Side-chain changes in a minibinder against a Devosiaceae HEPN domain protein

The surface covered by the binder is a helical face of a HEPN domain-containing protein from Devosiaceae. Leucine, valine, alanine and other nonpolar residues make up much of this face, with acidic and basic side chains scattered among them. The binder is an 80-residue minibinder that meets it with its first and third helices.

Target sequence: MTIHCPPRTHAERIDFIDLETKLYDAQRALRIADHFSCEDDGRELTAYAVQQAVAEVKAAIAAFRGEPAA

Starting design: DSSDEDEEIEEIAEQLLEAMSFMKVLAKEAGGKNSEVVEELEKVEKRLKEAMNGDGEDIAKVIQEVIKELLKILKKLLKS

The two are predicted to dock like this:
């Protein structure tokens, strides 16, 4: 492994904080979606929040794998 | 325009399916309770897909319930 980048081994700190942060962000996004899904004009915000939850789960996978978030 | 609302509902459903697909990937790779979480996600996926095909349940109601189920499942992932 080269030394001019941060270490990226199996035991590399995946940074459990980063993984947990992404999952908490996804949870928060889904709570927002849940709130607006019942509102008369809340569908746009529901859609936005669900899209954000998708992005956060995808980022959590990337963090777990040691990949850059897309 | 009702066609715009139908498109938004379909987009929400497709995004929820995508979220569930990614959650299954994470559950399988993270370990812990992966089989239980994956089974729960597959049940929720089936319910949403059936609503999208017009089977039984109103899709707007199913979307609301899917969001609540995903919140419960995320809590399980965070505890593992």
């Amino acid at each position: 492994m080269t030394i001019h980048c941060p270490p990226r081994t199996h035991a590399e700190r995946i940074d459990f904080i980063d993984l947990e942060t992404k999952l908490y962000d996804a949870q928060r996004a889904l709570r927002i979606a849940d709130h607006f899904s019942c509102e008369d004009d809340g569908r746009e915000l529901t859609a936005y929040a669900v899209q954000q939850a998708v992005a956060e789960v995808k980022a959590a996978i990337a963090a777990f794998r040691g990949e850059p978030a897309a | 325009d009702s066609s715009d609302e139908d498109e938004e509902i379909e987009e929400i459903a497709e995004q929820l399916l995508e979220a569930m697909s990614f959650m299954k990937v994470l559950a399988k790779e993270a370990g812990g309770k992966n089989s239980e979480v994956v089974e729960e996600l597959e049940k929720v996926e089936k319910r949403l897909k059936e609503a999208m095909n017009g089977d039984g349940e109103d899709i707007a109601k199913v979307i609301q319930e899917v969001i609540k189920e995903l919140l419960k499942i995320l809590k399980k992932l965070l505890k593992s």

All structures here are predicted, and every verdict on binding is computed from them rather than measured. At the start, binder helix 1 runs from target R43, past V50 and V57, to F64 and R65, while helix 3 follows the target from L23 to S37. Each mutant is made from, and compared with, the working design, meaning the best one so far. Changes always refer to binder residues.

1. A19→I/L74→A/L78→K is a far poorer predicted binder than the starting design. Before the changes, binder A19 in helix 1 only grazes target V54 and V57. In helix 3, L74 rests on target A26 and Q27, and L78 on target L23 and Y24. The mutant cannot be placed on the target with confidence, so its contacts are unknown. Shortening one leucine and replacing the other with a charged residue plausibly weakens the predicted grip of helix 3, but the isoleucine may also contribute.

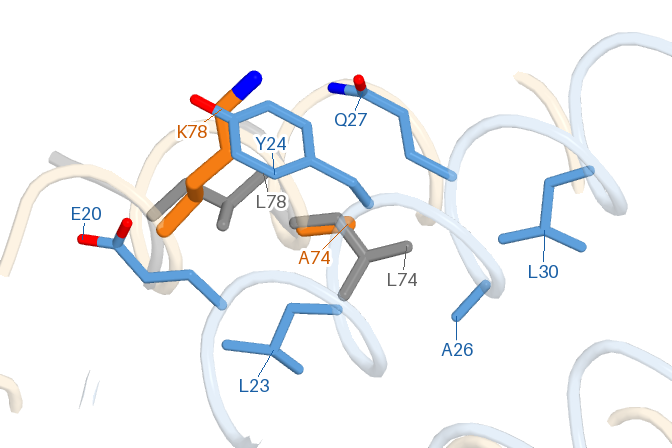
L78→K and L74→A, overlaid on the earlier pose, with old side chains in gray, new ones in orange and target residues including L23, Y24, A26 and Q27 in blue. In every panel, a dashed line is a polar contact in that particular model; some don't hold up in repeat predictions, and the text doesn't count them.

2. M23→V/L78→R also gives a much poorer predicted binder. In helix 1, M23 reaches target V57, whereas the shorter valine finds no lasting partner. Arginine at binder position 78 trades the leucine's contact with target L23 and Y24 for a salt bridge to target E20, and the binder shifts. Nonpolar contact is thus lost on both helices, and either loss could be responsible.

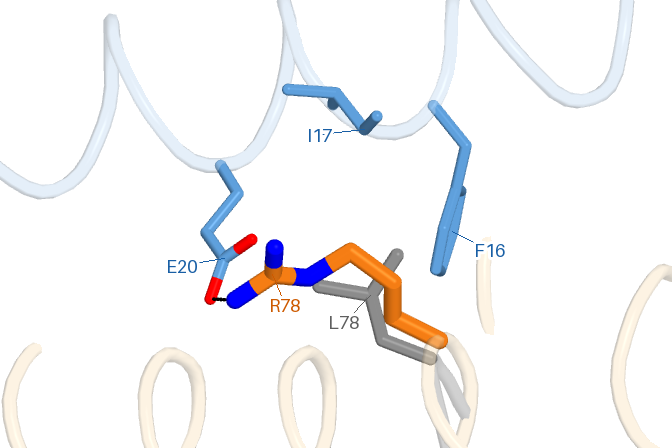
L78→R near target F16, I17 and E20, with the earlier binder overlaid on the mutant's pose.

3. A19→L/L71→R/L78→R is a better predicted binder and becomes the working design. Where alanine hardly reached the target, binder L19 settles among target L30, A53, V54 and V57, a nonpolar patch suited to leucine. In helix 3, R71 keeps the old contact with target L30 and R31, gives up target Q27 and forms a salt bridge with target D34, although it lies near the like charge of R31. Binder R78 this time stays against target L23 and Y24 while pairing with E20 and hydrogen-bonding to Q27. Arginine probably suits both sites because its stem can cover nonpolar surface while its tip finds a polar partner. No single change can be given the credit.

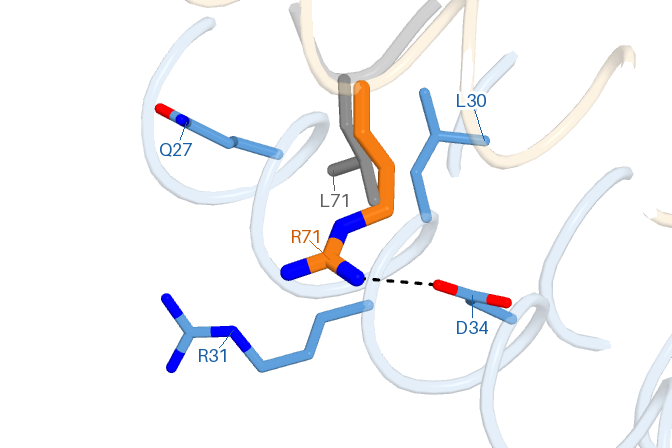
L71→R beside target Q27, L30, R31 and D34.

4. With I9→V/L70→F, the mutant is a poorer predicted binder. Valine, early in helix 1, still meets target R43, and phenylalanine in helix 3 skims target L30 just as leucine did. These local contacts do not explain the result. Elsewhere, binder L26 loses target F64, which may reflect a small change in how the helices sit.

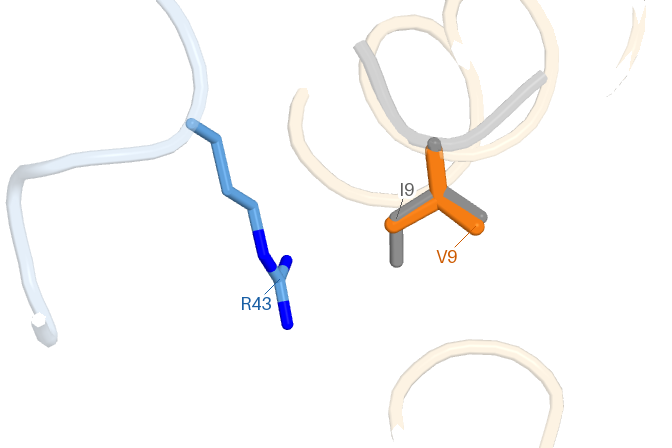
I9→V next to target R43.

5. L19→I/M23→W makes a far poorer predicted binder. Isoleucine, which branches close to the backbone, retains target A53 and V54 but no longer reaches L30 or V57. The tryptophan keeps methionine's contact with target V57 and extends to L30. Other helix 1 contacts rearrange: binder I12 leaves target R43 and binder F22 leaves target V54, while binder Q15 gains V54. The bulky ring may be displacing the helix, though its effect is not separated from that of the isoleucine.

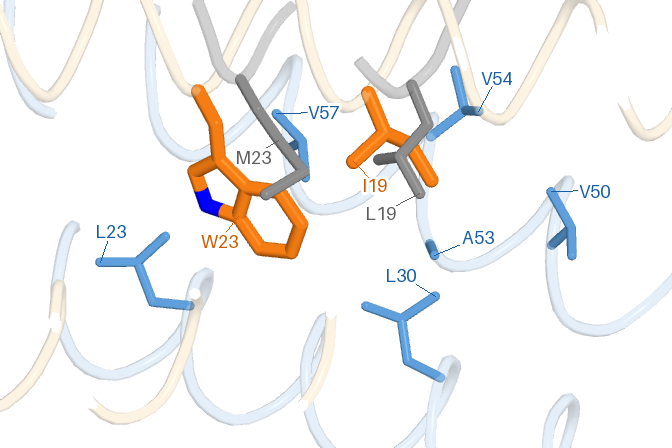
L19→I and M23→W among target L30, A53, V54 and V57.

6. The mutant Q15→L/K75→Q is a much poorer predicted binder. In the working design, Q15 of helix 1 lies against target V50 and Q51. The leucine instead meets target V57, K58 and I61, because the binder adopts a different pose. Binder position 75, in helix 3, goes from brushing target Q27 to brushing target E20. An extra nonpolar side chain may favor a competing placement on this largely nonpolar face.

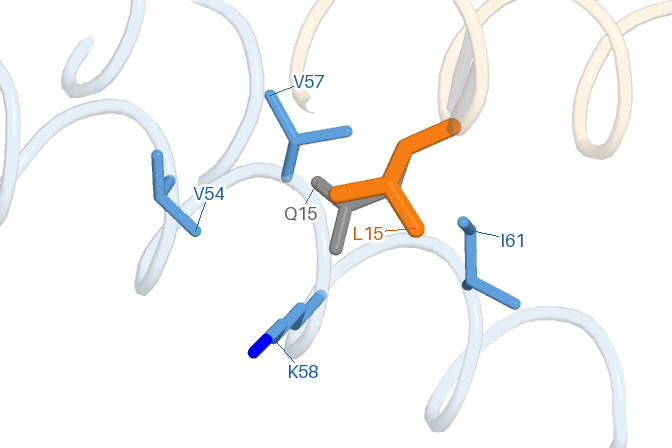
Q15→L with target V54, V57, K58 and I61, the earlier binder superimposed on the mutant's pose.

7. L19→A/L70→F/R71→A yields a far poorer predicted binder. Alanine at binder position 19 keeps only target V54 from the patch that leucine filled. Alanine at 71 keeps target L30 but loses R31 and the salt bridge to D34. Binder F70 now bears on target L30, and binder E18 pairs with target K58, but these gains evidently do not compensate. The result is consistent with a need for side-chain reach at 19, at 71 or at both.

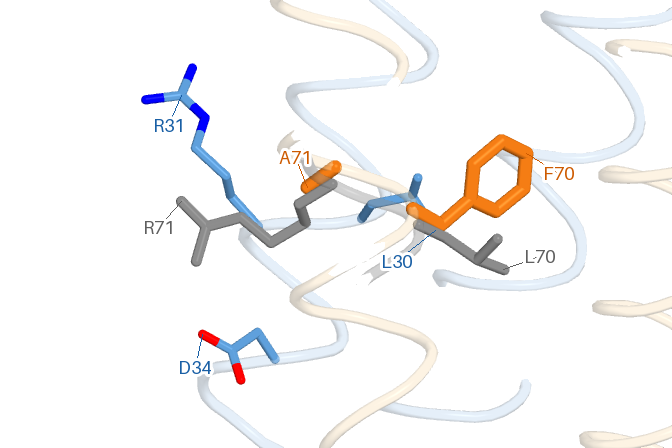
R71→A and L70→F facing target L30, R31 and D34.

8. E8→Q/R71→I is likewise a much poorer predicted binder. Binder E8, in helix 1, lies against target R43 and near the like charge of target E44. Glutamine removes that possible repulsion, but isoleucine at 71 cannot form the salt bridge to target D34. The binder docks differently, with Q8 on target V50 and V54 and I71 on target L23 and Y24. The bridge may help to hold helix 3 in register.

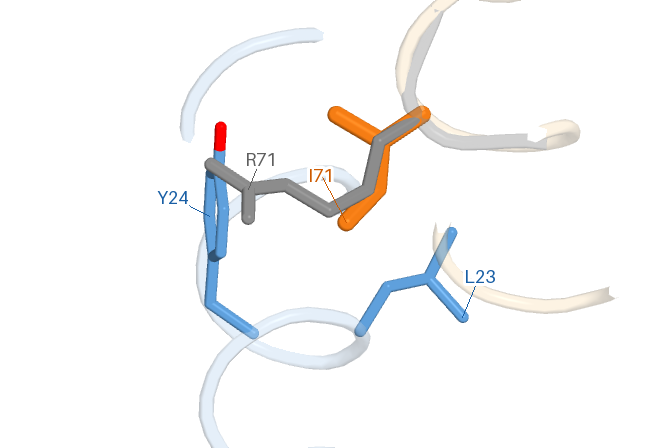
R71→I by target L23 and Y24, with the earlier binder placed on the mutant's pose.

9. F22→A/A30→M produces a better predicted binder, and both helix 1 changes pass into the working design. Binder F22 spreads over target V54, V57, K58 and I61, whereas alanine touches V57 alone. Methionine at 30 turns a marginal approach to target F64 into real contact, as suits a flexible, sulfur-containing chain beside an aromatic ring. Binder E18 also gains a salt bridge with target K58, perhaps because the phenylalanine no longer crowds that lysine. Either change could account for the improvement, but the large ring at 22 is dispensable here.

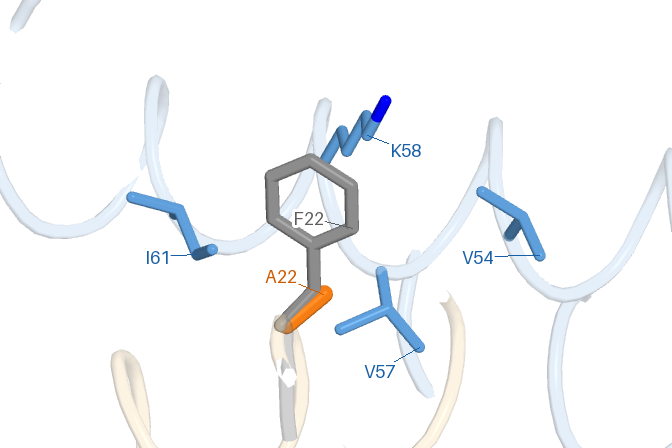
F22→A opposite target V54, V57, K58 and I61.

10. E11→H/V25→E/K75→Q leaves predicted binding about the same, and the working design stands. Glutamate at 25, in helix 1, preserves valine's contact with target I61 and adds a salt bridge to target R65. Binder H11 only grazes target A47, where glutamate had no steady partner, and binder Q75 remains at the fringe of target Q27. Binder Q15 loses target V50, which might offset the new bridge. Since K75→Q is tolerated here, Q15→L is the likelier cause of the decline in mutant 6.

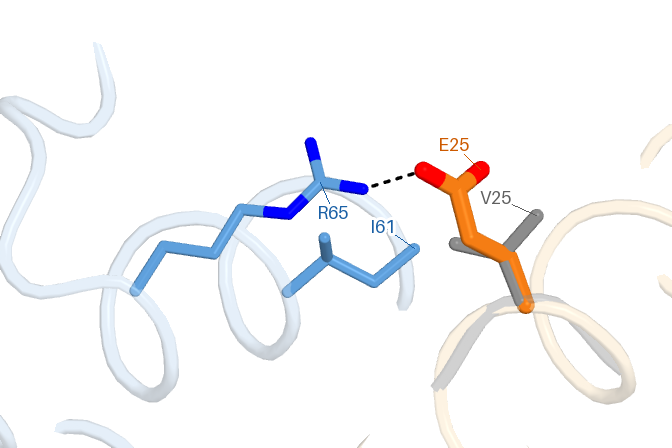
V25→E alongside target I61 and R65.

11. V25→E/E50→A is neither a better nor a poorer predicted binder to any clear degree. Binder E25 again touches target I61 and pairs with R65, while binder position 50, in helix 2, has no steady contact in either form. The bridge seems to add little, possibly because binder E29 already pairs with that arginine and exposed charges are well satisfied by water.

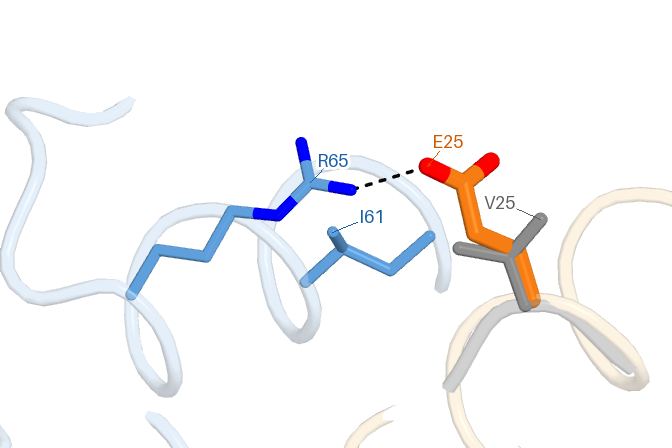
V25→E and the target residues I61 and R65.

12. L26→E/L70→M/R78→F is a far poorer predicted binder. In helix 1, L26 sits among target L23, I61 and F64, and glutamate retains only I61. Its binder neighbors suffer too: V25 loses target I61, and E29 and M30 lose target F64. Binder F78 holds target L23 but gives up Y24 and the hydrogen bond to Q27, while binder M70 scarcely meets target L30. A charge in the nonpolar cluster probably loosens this end of helix 1, although the other changes may add to the damage.

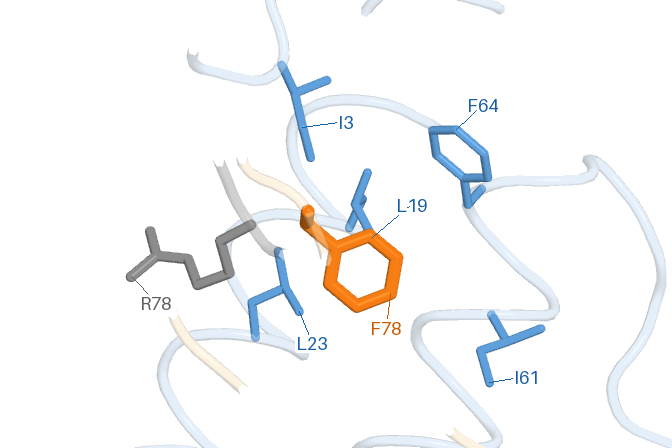
R78→F with target L19, L23, I61 and F64, the earlier binder aligned to the mutant's pose.

13. From I12→Y/L19→M/R78→M comes a much poorer predicted binder. Tyrosine in helix 1 meets target R43, T46 and A47 as isoleucine did, and binder M19 covers the same patch as leucine. Binder M78 stays on target L23 and Y24 without the hydrogen bond to Q27, and binder Q15 loses target V50. Such modest differences do not explain so large a decline; touching the same residues need not mean fitting them equally well.

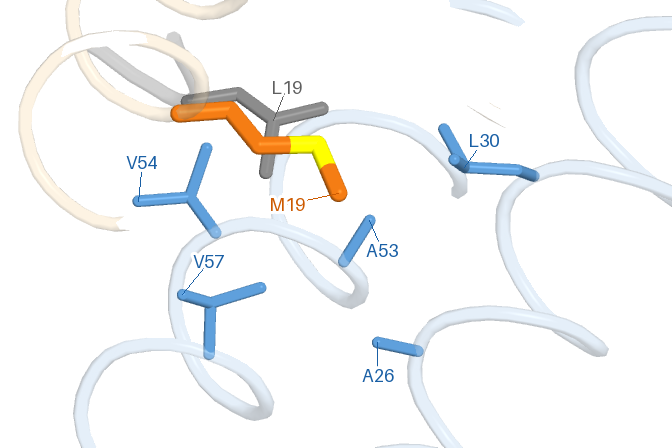
L19→M amid target A26, L30, A53, V54 and V57.

14. Q15→P/L19→V/R78→L is a comparable predicted binder and is not carried forward. Binder position 15 moves from target V50 to Q51, binder V19 keeps only target A53 and V54, and binder L78 covers target L23 and Y24 without the hydrogen bond. Proline usually strains a helix, so the tolerance is surprising. New salt bridges from binder E7 and E11 to target R43 may compensate. Valine gives up the same contacts as isoleucine did in mutant 5, which casts more suspicion on the tryptophan there.

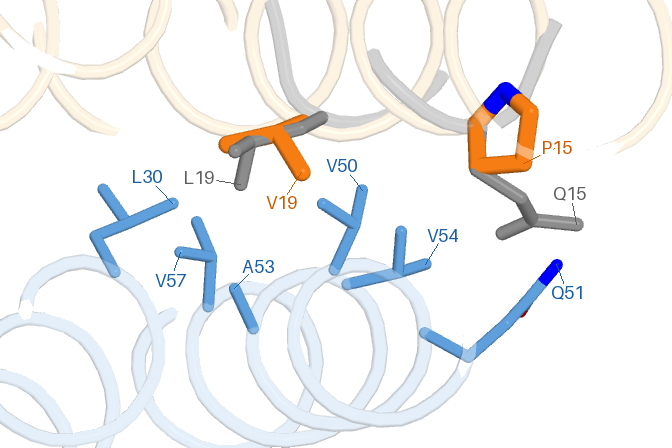
L19→V and Q15→P near target V50, Q51, A53 and V54.

15. Predicted binding is essentially unchanged by L19→W/V25→E/K68→M, so the working design is retained. Tryptophan occupies leucine's patch and adds a hydrogen bond to the backbone of target A53. Binder E25 pairs with target R65 but leaves I61, and methionine at 68, in helix 3, forfeits lysine's salt bridge to target D34. Binder I12, Q15 and A22 lose target R43, V50 and V57, respectively. The patch appears to accept a large ring, with gains and losses roughly cancelling.

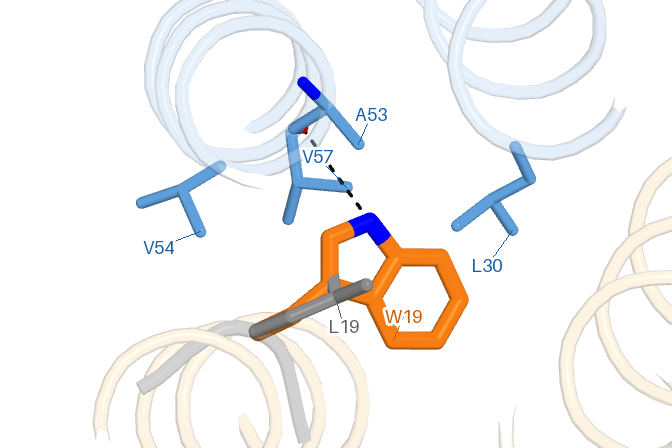
L19→W against target L30, A53, V54 and V57.

16. L26→S/A60→F/L70→M results in a far poorer predicted binder. The small, polar serine keeps target I61 but loses L23 and F64. In helix 3, F60 leans on target R43, which alanine hardly reached, and binder M70 remains marginal to target L30. Binder M30 also gains target L19. As in mutant 12, losing the leucine at 26 is the most plausible cause, although both mutants also carry L70→M.

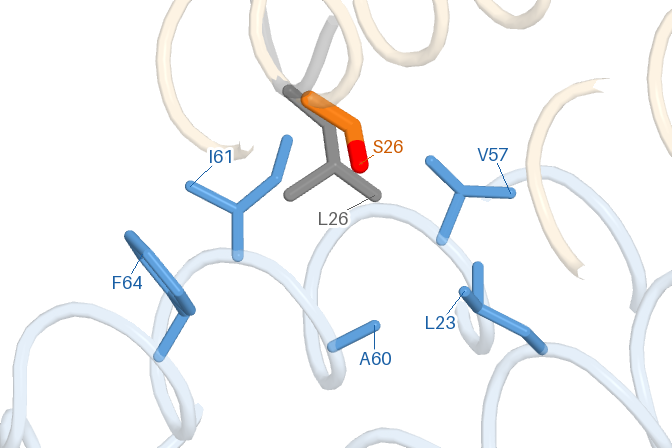
L26→S among target L23, V57, A60, I61 and F64.

17. E5→W/K68→R/R78→M is about as good a predicted binder as the working design and does not replace it. Position 5, early in binder helix 1, only skims target R43 with either side chain. Binder R68 preserves the salt bridge to target D34 and also lies against that residue. Binder M78 again keeps target L23 and Y24 while losing the hydrogen bond to Q27, which binder K75 now contacts. That hydrogen bond seems dispensable, pointing to I12→Y or L19→M as the trouble in mutant 13.

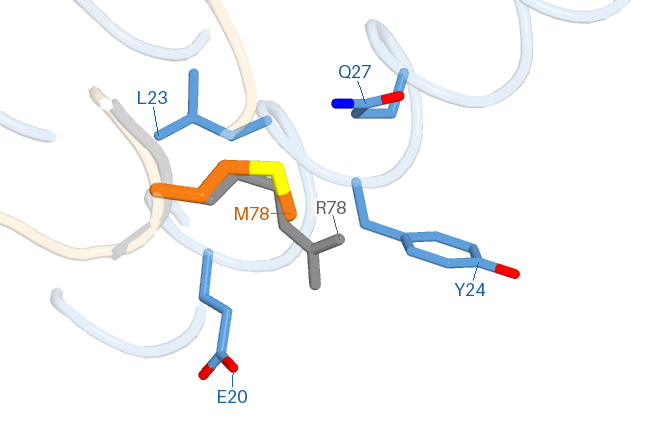
R78→M beside target E20, L23, Y24 and Q27.

The best design overall is mutant 9, which carries A19→L/F22→A/A30→M/L71→R/L78→R relative to the start. It is a better predicted binder than the starting design, and its interface is modelled with confidence.

Final design: DSSDEDEEIEEIAEQLLELMSAMKVLAKEMGGKNSEVVEELEKVEKRLKEAMNGDGEDIAKVIQEVIKELRKILKKLRKS

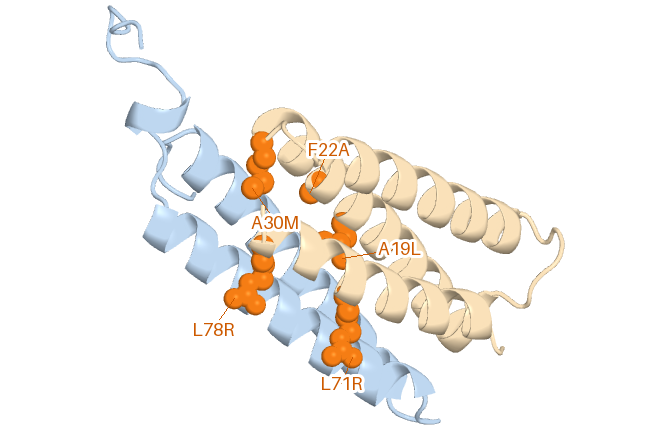
The final complex, with the target in pale blue, the binder in pale orange and side chains that differ from the start as orange spheres.

Against this target, the predictions favor a nonpolar stripe along binder helix 1: I12 on target T46 and A47, L16 on target V50, L19 between target L30 and V57, M23 on target V57, and L26 and M30 around target F64. Leucine is the best-supported choice at binder position 19, although valine and tryptophan are tolerated in particular combinations, and alanine suffices at 22. Beside this stripe, binder E18 and E29 pair with target K58 and R65, and a further acid at binder position 25 brings no evident gain.

On helix 3, the predictions favor arginine at 71, which covers target L30 while pairing with D34, supported by a basic residue at binder position 68. Binder L74 covers target A26 and Q27, and position 78 suits a side chain with enough aliphatic length to lie on target L23 and Y24, whether arginine, leucine or methionine. The changes to avoid, all inferred from combined mutants, are polar residues at 26, valine or tryptophan at 23, leucine at 15, and alanine or isoleucine at 71. Replacing binder L70 also calls for caution, since every mutant that does so is a poorer predicted binder despite that leucine's slight contact with the target.